# Side-chain changes in a nanobody against an AbiEi antitoxin

The surface this nanobody covers combines an exposed strand, rich in isoleucine and aspartate, with the loop leading into it and parts of two helices. It belongs to the target, a transcriptional regulator and AbiEi antitoxin from a type IV toxin-antitoxin system. Binding has not been measured, and all structures and outcomes described here are computed.

Target sequence: MIKIDKMKNEFKKHGGVLKTSELNGLGFSSRKINKLMEEGIISRIKHGFYELTDYIPKEEVIIARLFPEAVIFLESAMLNYGYTDRIPPAWQIAVDKNSQKTKYDIEYPLIEPFYLEPKFIDIGIDIIQVDGVEVKIYDRDRTICDVLRYEKKLEEEVFTNAIKRYVEDSKKNVRKLFEYAIIFNIKNKVQTYIRVWL

Starting nanobody: QVQLVESGGALVQPGGSLRLSCAASGFTISLYIMRWYRQAPGKEREWVAGMPLDSDRTSYEDSVKGRFTISRDDARNTVYLQMNSLKPEDTAVYYCNVNIGRRYWGQGTQVTVSS

Predicted complex (target, then binder):
């Protein structure tokens, strides 16, 4: 009883997701973990990762716990900043282009990995807290650079609304925008779509 | 070229304070997550503190929470680690880190806490 209560509290500290090593650290052997699953107390999300059966973790928490290197990207990041009203059918995440693609083969939540050069992944990463878990997401100014970079993938209405809402966003940092534009070699797109409104 | 140079390490008594500096060049620190790590003799390098792009969302390893504060000065392109209420277990070489496609480290600065 006390040991199960400690386990449930540990799940809460990690947004409802624990690793095998974290359960082992609480004194749960592989045999005990299997018994908890047989009793319907916990369920496996993916090999080595577990959730409480009576608690559904938020999807971005699952992503952050399973893929700590991944960064919430493009339309998924746009949604966070209010630059779109469309919920993408899968979580868009930026990951290392050299990653094995099978690493991201999961049934739930649905994810769409974008494989980026490592040097471009690390620029503009912000951290948000979701249920006690740090979730990586690109900042609002990097997100608009990604909108410009991925114009051809985005529907015209999605692209246009993102630009309009960014221009109207009082929290935007135009200095960061231009620094990112130099790094991504998109100064012309920034001048075409954004500068006239600033 | 990315370079990180730590400074400010010293010998201090338990309960004392130190401020470490990490001067960065070759990149703009406000566009990347900056981190402090430490390495005690015979141990692996461990994470201590992180400075995300939003400076209101700094993060710390549990044993240093409330005692250590990471901060940055964007005009000087420098990251700091304010260490208060120092304990003998804080004795280590302290390293500044940035990831830009790969991990970059400074040469480290020695902090020794002993009576």
């Amino acid at each position: 009883m006390i040991k199960i209560d400690k386990m449930k509290n540990e799940f809460k500290k990690h947004g409802g997701v624990l690793k095998t090593s974290e359960l082992n650290g609480l004194g749960f052997s592989s045999r005990k973990i299997n018994k908890l699953m047989e009793e319907g107390i916990i369920s496996r999300i993916k090999h080595g990762f577990y959730e409480l059966t009576d608690y559904i973790p938020k999807e971005e928490v699952i992503i952050a716990r399973l893929f700590p290197e991944a960064v919430i990207f493009l339309e998924s990041a746009m949604l966070n900043y209010g630059y779109t009203d469309r919920i993408p059918p899968a979580w868009q995440i930026a990951v290392d282009k050299n990653s094995q693609k099978t690493k991201y083969d999961i049934e739930y939540p649905l994810i769409e990995p974008f494989y980026l050069e490592p040097k471009f992944i690390d620029i503009g990463i912000d951290i948000i807290q979701v249920d006690g878990v740090e979730v990586k997401i690109y900042d609002r100014d990097r997100t608009i650079c990604d909108v410009l970079r991925y114009e051809k993938k985005l529907e015209e209405e999605v692209f246009t609304n993102a630009i309009k809402r960014y221009v109207e966003d009082s929290k935007k940092n135009v200095r960061k925008l231009f620094e990112y534009a130099i790094i991504f070699n998109i100064k012309n797109k920034v001048q075409t779509y954004i500068r006239v409104w600033l | 070229q990315v370079q990180l140079v730590e400074s400010g390490g010293a010998l201090v008594q338990p309960g004392g304070s130190l401020r470490l500096s990490c001067a960065a060049s070759g990149f703009t620190i406000s566009l990347y997550i900056m981190r402090w790590y430490r390495q005690a003799p015979g141990k692996e390098r461990e994470w201590v503190a992180g400075m995300p792009l939003d400076s209101d969302r700094t993060s710390y390893e549990d044993s240093v929470k409330g005692r250590f504060t990471i901060s940055r000065d964007d005009a000087r392109n420098t990251v700091y680690l304010q260490m208060n209420s120092l304990k003998p277990e804080d004795t280590a070489v302290y390293y500044c880190n940035v990831n830009i496609g790969r991990r970059y480290w400074g040469q480290g600065t020695q902090v020794t806490v002993s009576s």

Numbering is sequential along each chain rather than following an antibody scheme. The binder ends at position 115, and all target residues discussed have higher numbers. Each step modifies the reference, meaning the best design so far, and is compared with it.

## 1. L31I and D54N

The binder's Leu31, in CDR1, packs against target Ile123, Lys176 and Tyr180 and shares a backbone hydrogen bond with Gly124. Asp54, in CDR2, lies near the like-charged target Asp126. In this model, L31I with D54N appears to leave the binder far worse at binding. No reliable pose emerges, so contacts cannot explain the loss, and neither change can be singled out. The starting design remains the reference.

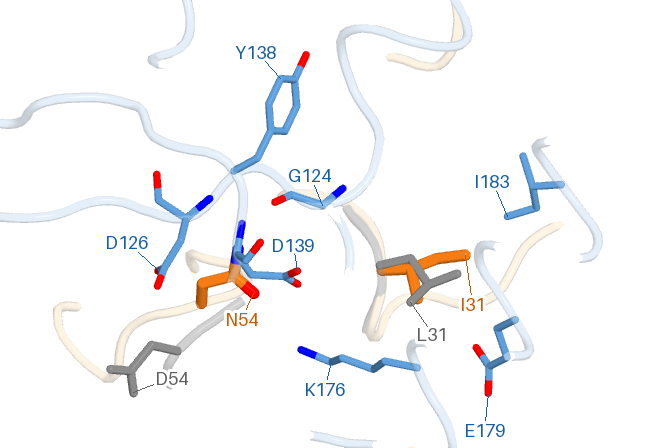
L31I and D54N laid onto the earlier pose near target Gly124, Asp126 and Lys176, with old side chains gray, new ones orange and target residues blue. Only one of the repeated predictions is pictured each time, with dashes for its possible hydrogen bonds; a bond that most other predictions lack is treated as absent in the text.

## 2. L53T

Leu53, in the binder's CDR2, rests against target Gly124, Ile125 and Asp139. The predicted result of L53T is greatly improved binding. Thr53 still packs against Gly124, hydrogen-bonds to Asp139 and forms a backbone-to-backbone bond with Ile125. Elsewhere in the binder, Thr28 gains a hydrogen bond to target Glu179, and Pro52 settles against Asp126. A small polar side chain probably suits the neighbouring carboxylate and lets the two backbones approach. L53T enters the reference.

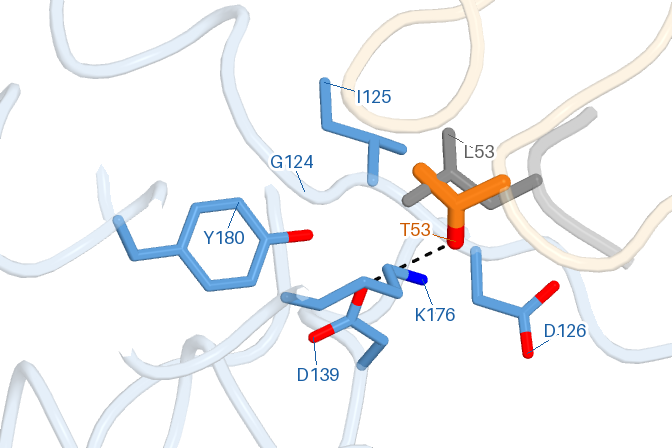
L53T with target Gly124, Ile125, Asp126 and Asp139.

## 3. I100L

The binder's Ile100, in CDR3, only grazes target Lys119 and Asp122. In the I100L variant, modelled recognition of the target is poorer than in the reference. Leu100 makes a backbone hydrogen bond to Asp122, but binder Pro52 loses its packing against target Ile127. The altered branching may shift the binder enough to loosen CDR2. Ile100 is retained.

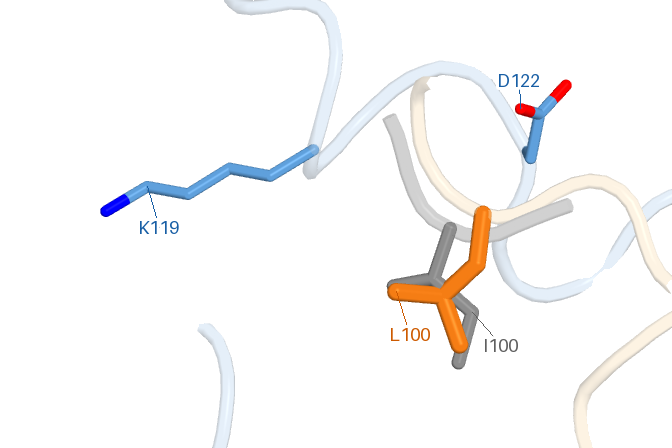
I100L with target Lys119 and Asp122.

## 4. I100R and G101R

Next to the lightly engaged Ile100, the binder's Gly101 hydrogen-bonds through its backbone to target Asp122. Together, I100R and G101R seem to diminish predicted affinity sharply. The model cannot place this variant with confidence. Two long cationic side chains may crowd the loop or repel target Lys119, although their individual effects are unresolved. Both are discarded.

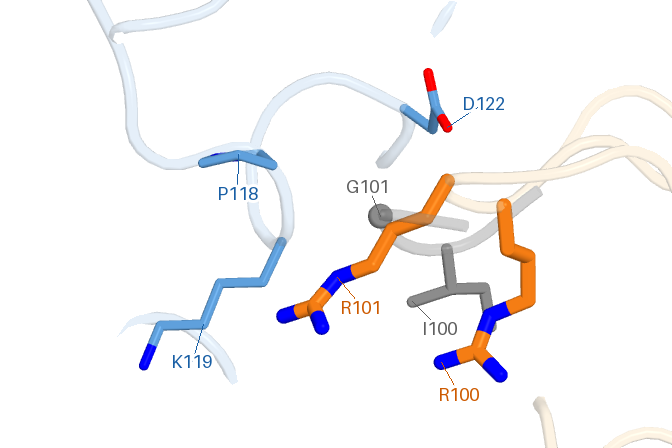
I100R and G101R with target Pro118, Lys119 and Asp122.

## 5. N99K

Asn99, in the binder's CDR3, makes only marginal contact with target Asp122. With N99K, the binder is predicted to bind the target more readily. Lys99 packs against Asp122 and forms a salt bridge with it. Its length and positive charge probably turn a near miss into a complementary pairing. The change is carried forward.

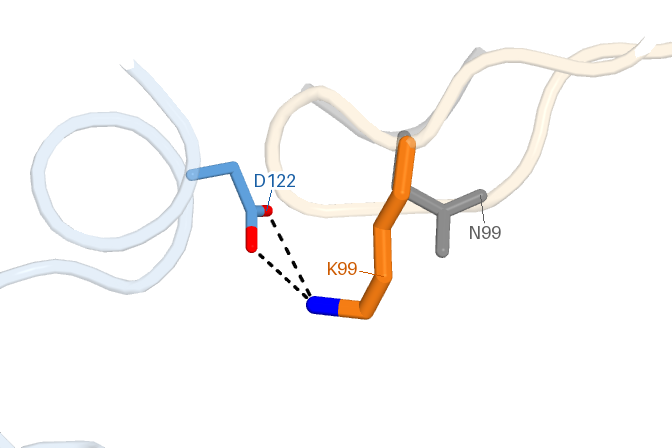
N99K with target Asp122.

## 6. Y32E

The binder's Tyr32, in CDR1, lies against target Asp122 and Ile123. Given Y32E, the model would expect greatly diminished binding. It finds no dependable pose. A plausible cause is the introduction of a carboxylate beside acidic Asp122 and nonpolar Ile123, neither of which suits a negative charge. Tyr32 stays.

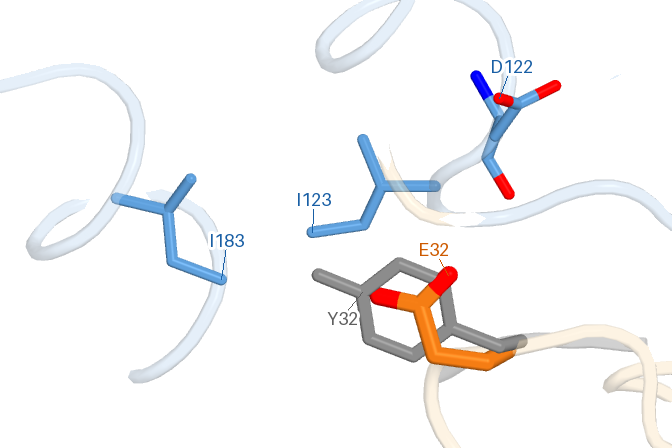
Y32E laid onto the earlier pose near target Asp122, Ile123 and Ile183.

## 7. D54N and R57N

In the binder's CDR2, Asp54 sits close to target Asp126, while Arg57 forms a salt bridge with that residue and a hydrogen bond to the Ile127 backbone. In this model, D54N with R57N appears to make the binder better at binding. Asn54 packs against Asp126, and Asn57 hydrogen-bonds to both Asp126 and the Ile127 backbone. Binder Thr53 adds packing against Ile125 and another bond to its backbone.

Relief of charge repulsion may outweigh the lost salt bridge, but the credit belongs to the pair. Both changes join the reference. D54N was also part of the unfavorable first step, so its effect is best judged in context.

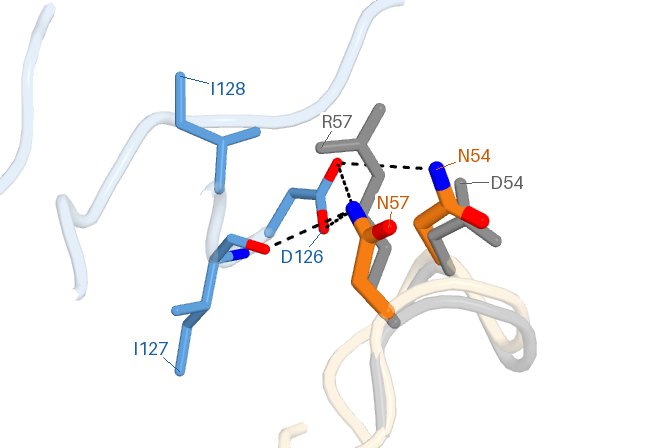
D54N and R57N with target Asp126, Ile127 and Ile128.

## 8. L31I

The binder's Leu31 now packs against target Ile123, Lys176, Glu179 and Tyr180, alongside its backbone bond to Gly124. The computed result of L31I is essentially unaffected binding. Ile31 keeps the backbone bond and the Tyr180 contact but loses the other packing. What remains may be sufficient in this background, which differs from that of step 1. With no gain, the reference keeps Leu31.

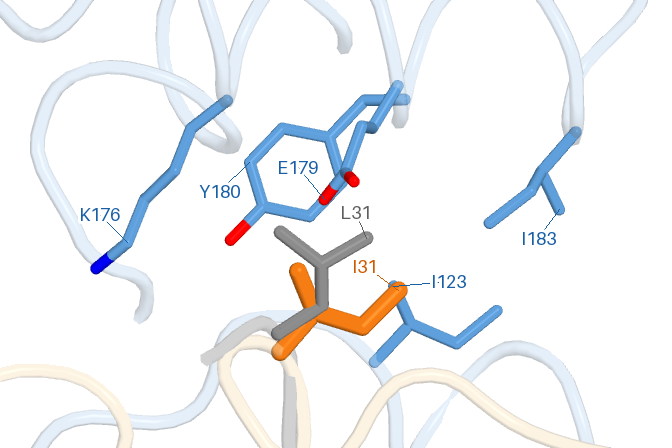
L31I with target Ile123, Lys176, Glu179 and Tyr180.

## 9. S59T

Ser59, in the binder's CDR2, just brushes target Glu134. In the S59T variant, predicted recognition is about equal to that of the reference. Thr59 packs against Glu134, but this peripheral contact apparently adds little. The change is not adopted.

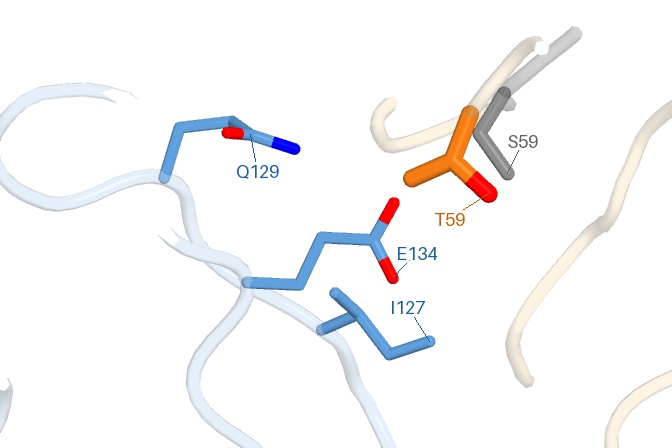
S59T with target Ile127, Gln129 and Glu134.

## 10. Y32V

The binder's Tyr32 still packs against target Asp122 and Ile123. Y32V seems to leave predicted affinity roughly intact. Val32 makes only faint contact with either residue, so the aromatic ring appears dispensable. This suggests that the glutamate in step 6 was penalized for its charge more than for lost packing. The reference is unchanged.

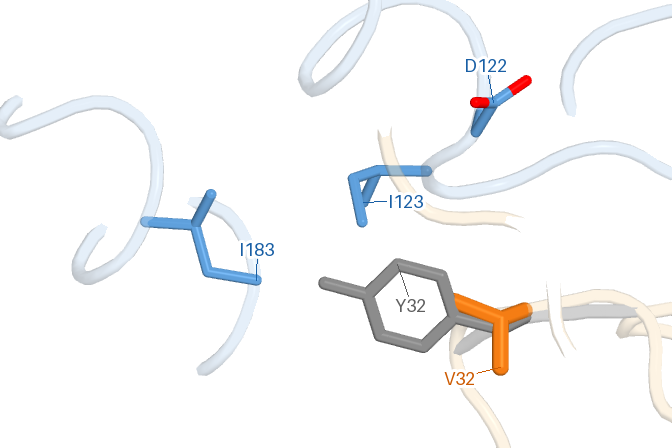
Y32V with target Asp122, Ile123 and Ile183.

## 11. N57I

The binder's Asn57 hydrogen-bonds to target Asp126 and the Ile127 backbone. With N57I, the binder is expected to bind less readily. Ile57 packs against Ile127 but makes neither bond. Nonpolar contact evidently compensates poorly for leaving these polar groups without their partner. Asn57 is kept.

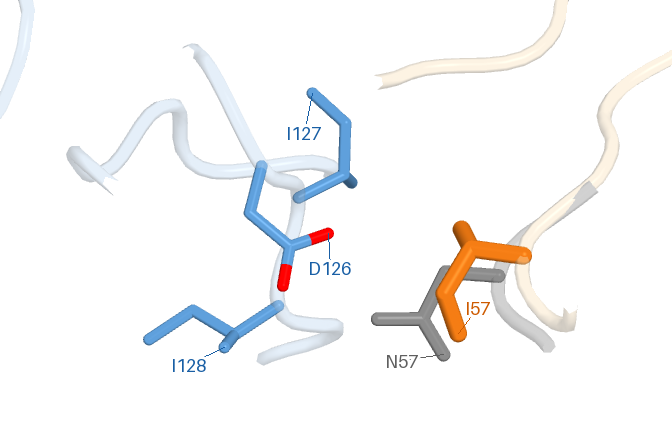
N57I with target Asp126, Ile127 and Ile128.

## 12. N57S and G101S

Binder Asn57 bridges target Asp126 and Ile127, and Gly101 bonds through its backbone to Asp122. Given N57S and G101S, the model would expect diminished binding. Ser57 preserves both hydrogen bonds. Ser101 keeps the Asp122 bond, packs against target Pro118 and adds a bond to the Lys119 backbone. These contacts do not account for the decline, which cannot be assigned to either serine. Neither is carried forward.

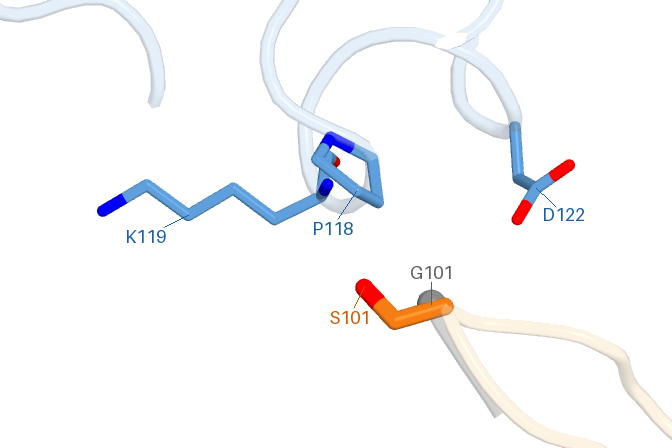
G101S with target Pro118, Lys119 and Asp122.

## 13. N57K

The binder's Asn57 again starts with bonds to target Asp126 and the Ile127 backbone. In this model, N57K appears to leave the binder worse at binding. Lys57 keeps the Ile127 bond but makes neither a hydrogen bond nor a salt bridge with Asp126, and binder Asn54 loses its packing there. Geometry probably matters more than charge at this position. The reference retains Asn57.

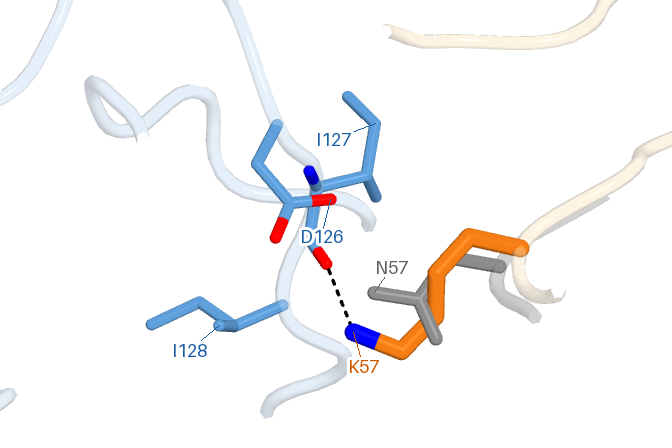
N57K with target Asp126, Ile127 and Ile128.

## 14. T53M and K99N

The binder's Thr53 packs against target Gly124 and Ile125 and hydrogen-bonds to the Ile125 backbone and Asp139. Lys99 supplies the salt bridge to Asp122. The predicted result of T53M with K99N is far poorer binding. No trustworthy pose is obtained. The pair removes both a hydroxyl and a positive charge associated with earlier gains, so each may contribute. Both changes are dropped.

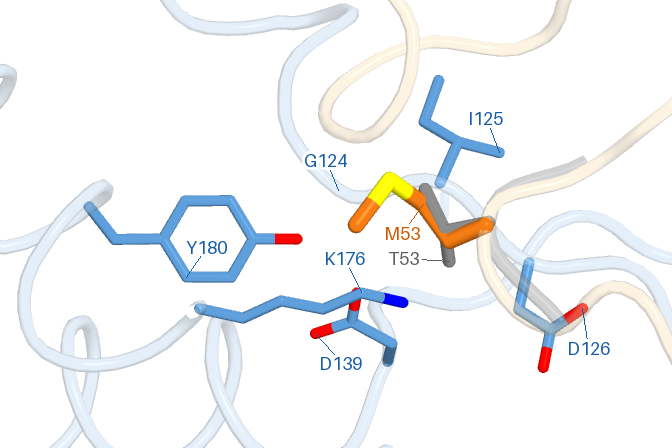
T53M with target Gly124, Ile125, Asp126 and Asp139.

## 15. N54S and S55P

In the binder's CDR2, Asn54 packs against target Asp126, whereas Ser55 has no persistent target contact. In the variant with N54S and S55P, modelled recognition roughly matches that of the reference. Ser54 only skims Asp126, Pro55 has no lasting contact either, and binder Thr53 loses one of its bonds to the Ile125 backbone. This part of the loop seems to tolerate modest, uncharged replacements. The reference stands.

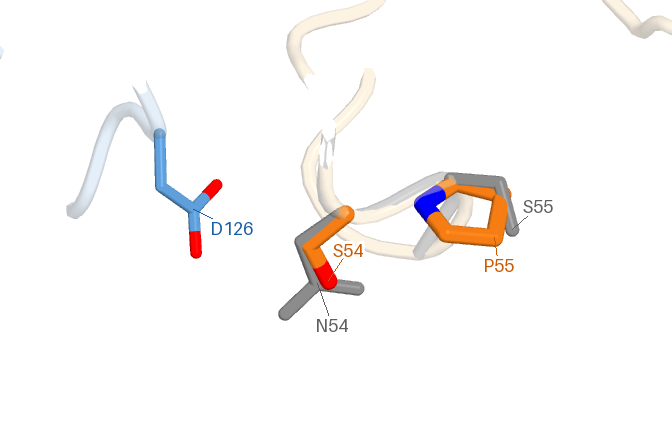
N54S and S55P with target Asp126.

## 16. T53M and N54S

Binder Thr53 engages target Gly124, Ile125 and Asp139, while Asn54 rests against Asp126. T53M with N54S seems to reduce predicted affinity severely. Met53 packs against Gly124, Ile125 and Asp126 but makes none of threonine's hydrogen bonds. Ser54 forms a backbone bond to Asp126, and binder Asn57 gains packing against Ile127, while Pro52 loses contact with Asp126. Because N54S was tolerated alongside S55P, the bulky, nonpolar methionine is the likelier cause, though it is never tested alone. Neither change is kept.

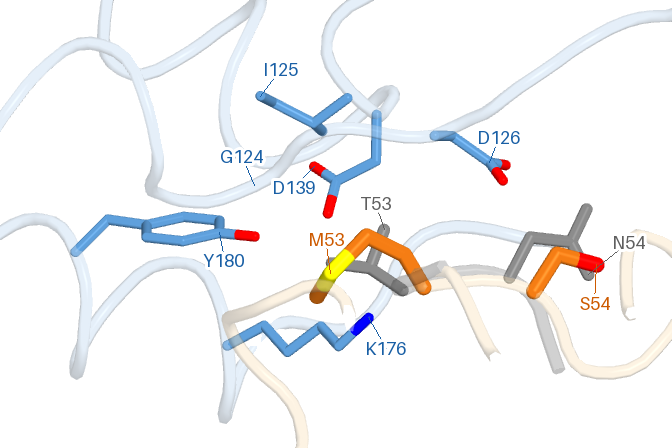
T53M and N54S with target Gly124, Ile125, Asp126 and Asp139.

## The resulting design

The best design overall is the reference established in step 7, carrying L53T, D54N, R57N and N99K. It is predicted to bind far better than the starting nanobody, with a confidently modelled interface.

Final nanobody: QVQLVESGGALVQPGGSLRLSCAASGFTISLYIMRWYRQAPGKEREWVAGMPTNSDNTSYEDSVKGRFTISRDDARNTVYLQMNSLKPEDTAVYYCNVKIGRRYWGQGTQVTVSS

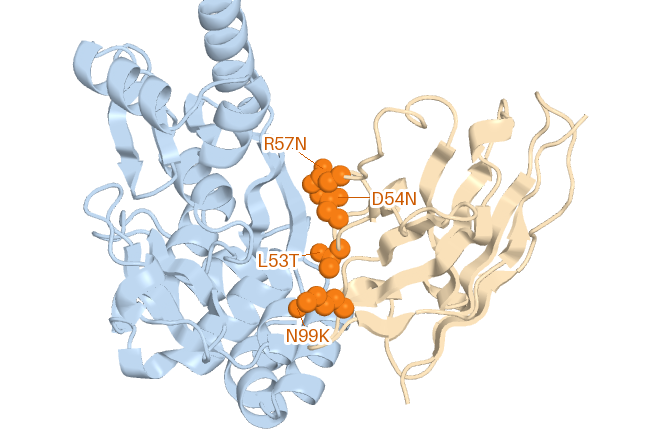
The whole final complex, with the target pale blue, the binder pale orange and side chains that differ from the start shown as orange spheres.

## What the predictions favor against this target

The interface centres on the target's Asp122 to Ile127 segment, supported by Asp139 and the helix bearing Lys176, Glu179 and Tyr180. The predictions favor a small hydrogen-bonding side chain, threonine, at binder position 53, where it meets Asp139 and allows backbone pairing with Ile125. Around Asp126, they favor a neutral polar residue at 54 together with asparagine at 57. At Asp122, they favor lysine at 99, with Ile100 and Gly101 left in place.

In CDR1, leucine or isoleucine serves at 31 in the final background, and tyrosine or valine at 32. The binder's Ile33 and Pro52 pack against the target strand and Thr28 bonds to Glu179, although these positions are not varied.

The predictions argue against glutamate at 32, isoleucine or lysine at 57, leucine at 100, paired arginines at 100 and 101, paired serines at 57 and 101, and probably any large nonpolar residue at 53. Overall, they favor well-placed polar partners for the target's aspartates and exposed backbone over additional packing alone.